# Tuning a nanobody against cytosine deaminase

The target is a cytosine deaminase from Bacilli, possibly just one domain of the protein. The site is a helical face running from V9 to R17, the turn and strand after it (G19 to F23), and a loop around W101.

Target sequence: MDQFMKRAVELAADTVREGGQPFGAVLVKDGEVITEGANEVHKVYDVSAHAELVAIRKAQEKLQTHDLSGYVMYASGEPCPMCLTAMFYAGLQKAIIVLLWKKRLMLVLGLL

The binder is a 112-residue nanobody. Both chains are numbered sequentially, with no antibody numbering scheme.

Starting binder: EVQLVESGGGLVQAGGSLRLSCVASGIELDEYALAWYRQPPGNERDWVATIIIDVIQYADSVKGRFTVSRDNAKNTLYLQMNSLEPEDTATYYCWDPFEDIWGQGTLVTVSS

At the start, the binder's CDR2 lies along the target's helix, CDR3 covers the turn, and CDR1 meets the target's P22 and W101. The framework joins in near the target's V16 and R17. Every structure and outcome here is a computed prediction rather than a measurement. Each variant is built on the running best, and replacements always refer to the binder.

## CDR3 and its neighbors

The first variant is F98N. The binder's F98 rests against the target's P22, F23 and W101, and its backbone hydrogen-bonds to Q21. The change is predicted to be neutral for binding, so the starting design stays. N98 keeps the hydrogen bond and the P22 contact but loses both aromatic partners, which suggests they contribute little.

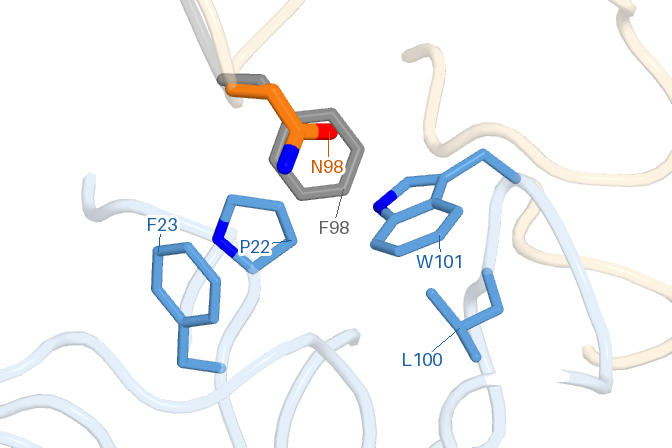
F98N near the target's P22, F23 and W101, with the old side chain gray, the new one orange and target residues blue. Each close-up shows one of several predicted models, with close polar atoms joined by dashes; a bond that most other predictions lack is treated as absent in the text.

Next come I52S and P97Q together. I52 sits on the target's V9, A12 and A13, while P97 touches V16 and P22. The predicted verdict is strongly destabilizing for binding, and the pair is dropped. The binder can no longer be placed reliably. Both replacements bring polar groups to a greasy surface, and either could be responsible.

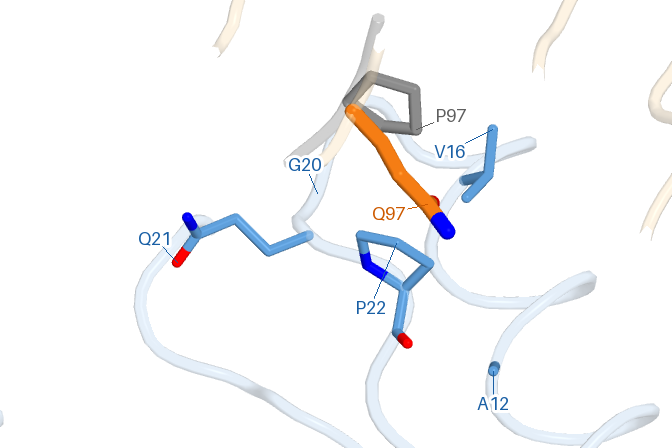
P97Q, laid onto the earlier design's pose, near the target's A12, V16 and P22.

F98L swaps the ring lying against the target's P22, F23 and W101 for a branched chain. In the prediction, it leaves affinity about unchanged and is not kept. L98 preserves the old contacts and adds the target's R104, including a backbone hydrogen bond, while the binder's E31 gains one to W101. The extra contacts bring no evident benefit.

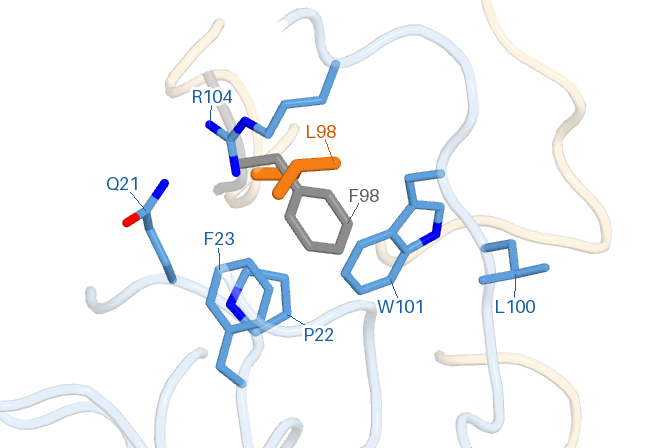
F98L with the target's Q21, P22, F23, W101 and R104.

F98E puts a charge into that same nonpolar setting. With it, the binder is expected to track the running best closely, so F98 stays. E98 still touches the target's P22 and F23. All three replacements preserve the backbone bond to Q21, which may explain why the side chain matters so little.

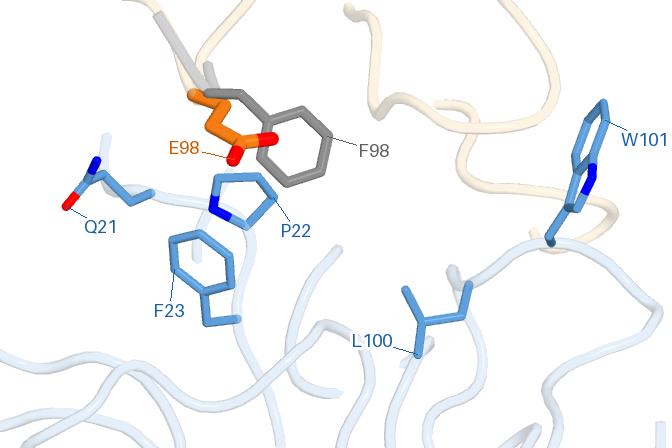
F98E beside the target's Q21, P22, F23 and W101.

## The helical face and the CDR1 edge

Y32V and I52D alter the binder's contact with the target's W101 and its contact with V9, A12 and A13, respectively. The change is predicted to hurt binding badly and is discarded. No trustworthy binding arrangement emerges. Burying aspartate against nonpolar side chains would be costly, but losing the tyrosine may matter too.

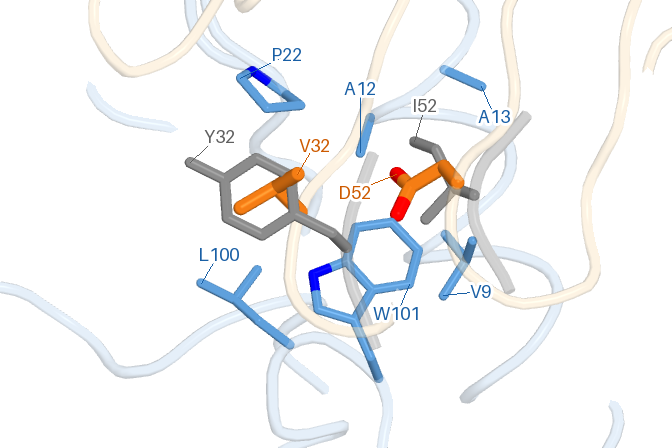
I52D and Y32V with the target's V9, A12, A13 and W101.

Q57A trims a side chain that touches the target's A13 and hydrogen-bonds to D14. The computed verdict is destabilizing for binding, so Q57 remains. A57 makes no consistent target contact, and is probably too short to reach the helix.

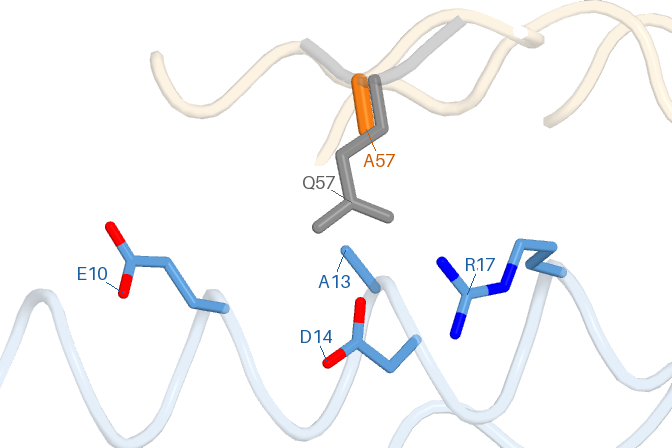
Q57A opposite the target's E10, A13, D14 and R17.

A35Y and P97W enlarge two residues near the target's V16: A35 just grazes it, and P97 rests on it and on P22. Together they lower predicted affinity sharply, and neither is carried forward. The binder has no dependable placement. Crowding around V16 is plausible, though the two effects cannot be separated.

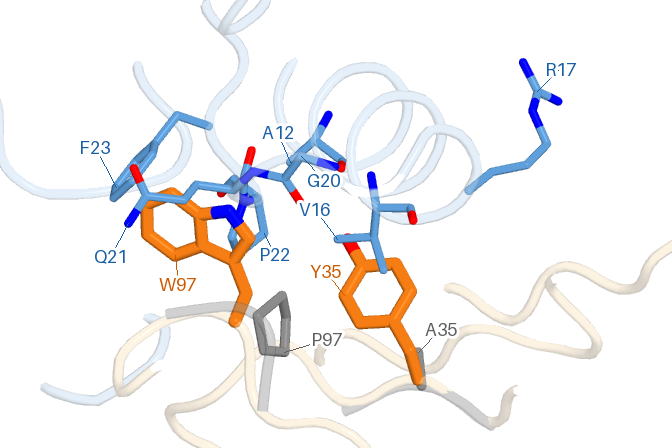
P97W and A35Y, laid onto the earlier design's pose, around the target's V16, R17 and P22.

I52M replaces the branched side chain over the target's V9, A12 and A13 with a longer, flexible one. This binder is expected to outbind the running best, and it takes over that role. M52 touches V9 and A12 and now reaches P22, although the binder's Y37 loses its hydrogen bond to the R17 backbone. Methionine likely fits the space between helix and turn better while keeping it nonpolar.

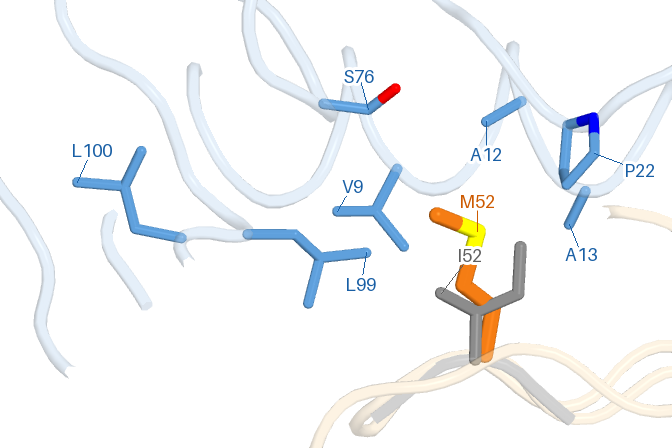
I52M among the target's V9, A12, A13 and P22.

I53L and D54E are tried on the M52 design. I53 touches the target's M1 and L99, and D54 only brushes M1. The change is predicted to be neutral for binding and is not adopted. L53 keeps just L99, E54 settles against M1, and M52 loses P22. These conservative swaps appear to trade contacts without net gain.

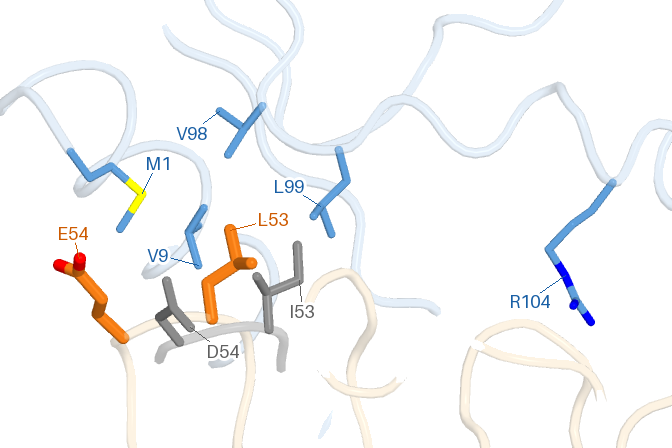
I53L and D54E near the target's M1, V9, V98 and L99.

M52L returns a branched residue to the position touching the target's V9, A12 and P22. The predicted verdict is destabilizing for binding, and methionine stays. L52 contacts V9, A12 and A13, as isoleucine did, and the binder's T50 loses A13. Neither branched residue reaches P22, which suggests that shape matters as well as hydrophobicity.

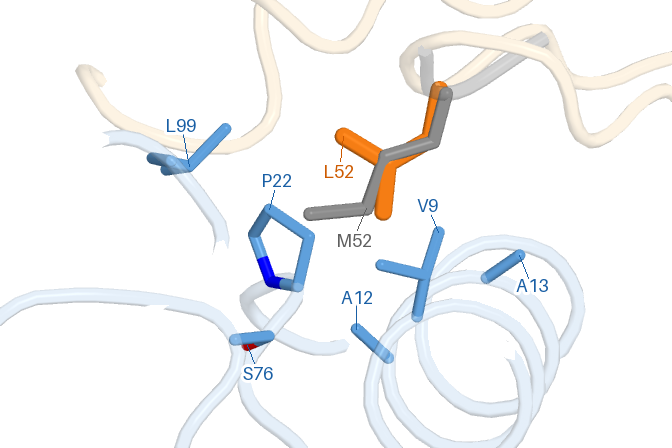
M52L with the target's V9, A12, A13 and P22.

## Around V16 and the rim of the site

A35F, on its own, puts a ring where alanine only skims the target's V16. It cuts modelled affinity steeply and is set aside. F35 does press against V16, but the binder's A33 loses P22, T50 loses A13, and Y37 loses its hydrogen bond to the V16 backbone. The ring seems to act as a wedge, consistent with the earlier variant containing A35Y.

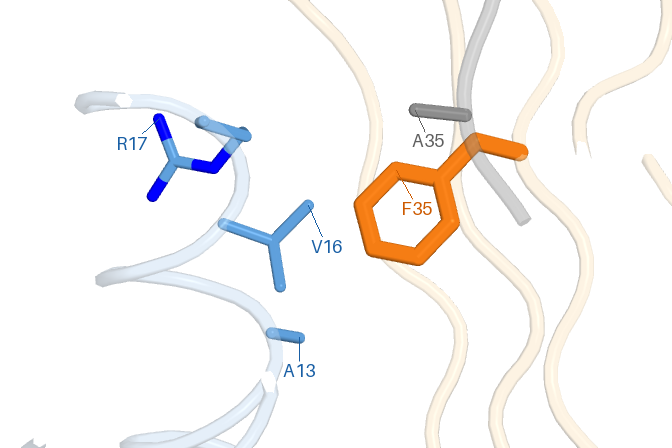
A35F facing the target's A13, V16 and R17.

I53Q is paired with F98L. In the running best, I53 touches the target's M1 and L99, while F98 touches P22 and F23 and bonds to Q21 through its backbone. With both included, the binder is expected to underperform the running best, so they are dropped. Q53 moves to the target's L100, L98 adds W101, and the binder's Y37 regains its bond to R17. Since F98L was neutral on the starting design, the polar Q53 is the likelier cause, though it is never tested alone.

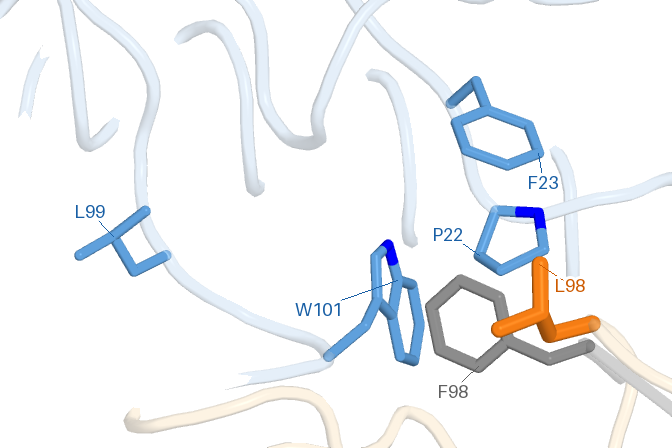
F98L near the target's P22, F23, L99 and W101.

Q57Y replaces the amide that meets the target's A13 and bonds to D14. The change is predicted to hurt binding and is not kept. Y57 lies against V9 and A13 with no bond to D14. The binder's Y37 regains R17 and I53 picks up W101, but A33 and M52 lose P22, and T50 loses A13. As with alanine, the missing polar link to D14 may be the cost.

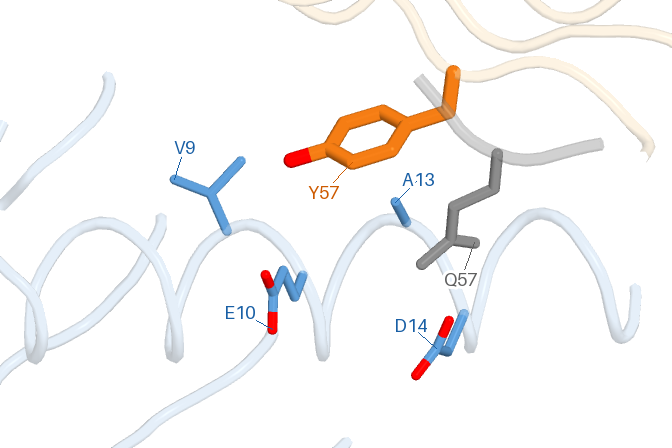
Q57Y against the target's V9, E10, A13 and D14.

E31H and Y32P both fall in CDR1. E31 lightly touches the target's L99, L100 and W101, and Y32 has no consistent contact in this prediction of the running best. The computed verdict is strongly destabilizing for binding, and both are left behind. The binder shifts on the target, with H31 making no lasting contact and P32 meeting L99. The weak original contacts do not explain so large a loss, though proline may distort the loop.

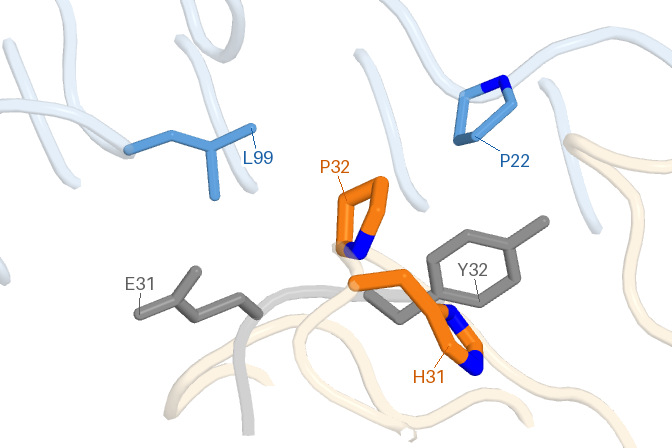
E31H and Y32P near the target's P22 and L99, with the old binder laid onto the new pose.

T50Y comes with F98A. T50 sits on the target's A13 and V16, while F98 meets P22 and F23 and bonds to Q21. The pair greatly lowers predicted affinity and is discarded. No reliable complex is predicted. Position 98 has tolerated varied side chains, so a tyrosine crowding the helix is the stronger suspect, but alanine is not cleared.

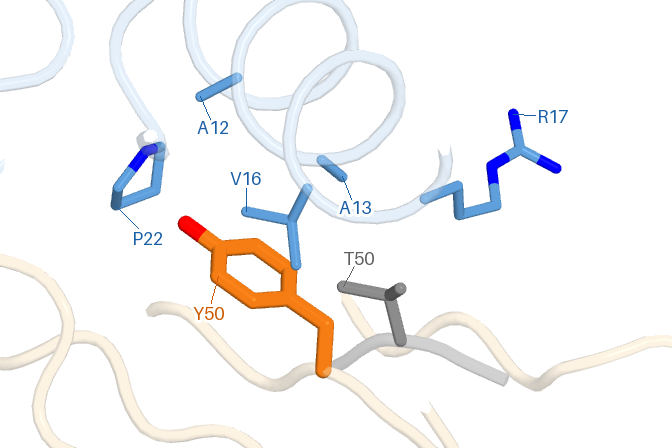
T50Y beside the target's A12, A13, V16 and R17.

## CDR2 along the helix

D54E returns, this time with Q57R. D54 grazes the target's M1, and Q57 touches A13 and hydrogen-bonds to D14. This variant is expected to outbind the running best, and both replacements are carried forward. E54 still only brushes M1, whereas R57 forms salt bridges with E10 and D14. Those acids lie one helical turn apart, a spacing that suits a long, positive side chain. Arginine probably drives the gain, although no variant isolates it.

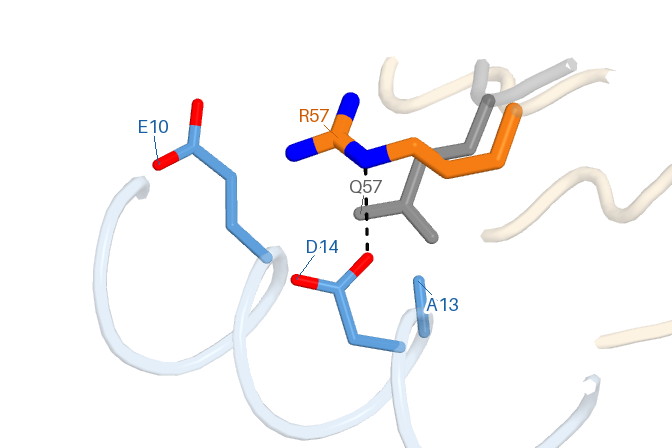
Q57R with the target's E10, A13 and D14.

I53L is now tried alone, where I53 makes only glancing contact with the target's V9 and V98. The change is predicted to be neutral for binding, so isoleucine stays. L53 rests on the target's V9 and L99, while the binder's Y32 loses W101. Either aliphatic residue seems adequate here.

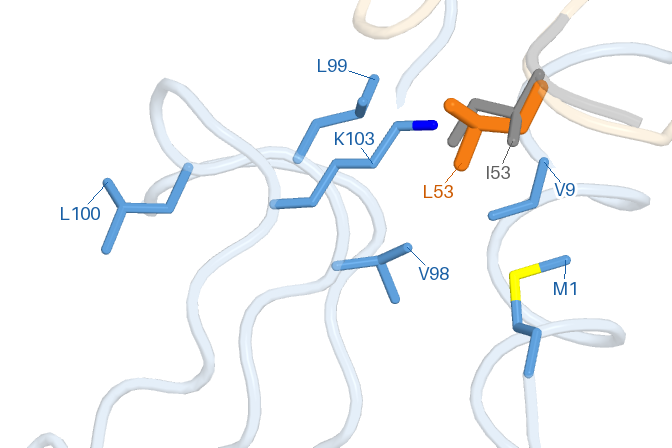
I53L near the target's M1, V9, V98 and L99.

## The whole interface

The best design overall carries I52M, D54E and Q57R. It is predicted to bind far better than the start, and its interface is modelled with confidence.

Final binder: EVQLVESGGGLVQAGGSLRLSCVASGIELDEYALAWYRQPPGNERDWVATIMIEVIRYADSVKGRFTVSRDNAKNTLYLQMNSLEPEDTATYYCWDPFEDIWGQGTLVTVSS

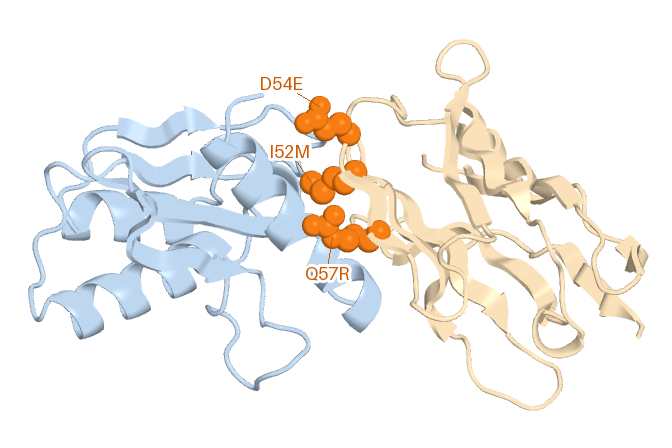
The final complex, with the target pale blue, the binder pale orange and the side chains that differ from the start as orange spheres.

The predictions favor a nonpolar center with a positive charge beside it. Binder position 52 does best with flexible methionine, covering the target's V9, A12, A13 and P22. Position 57 favors a long polar side chain that reaches D14, apparently best of all an arginine that also engages E10.

Around the target's V16, the predictions favor keeping the compact A35, T50 and P97. The binder's Y37 bonds to the V16 backbone, and W47 and W95 flank the area, although these three are never varied. Position 98 bonds to the target's Q21 through its backbone and accepts several kinds of side chain, while position 53 seems to prefer an aliphatic one.

The clearest things to avoid are a bulky ring at 35 and alanine or tyrosine at 57. Paired variants also caution, less certainly, against polar residues at 52, large ones at 50, replacing P97, and altering Y32.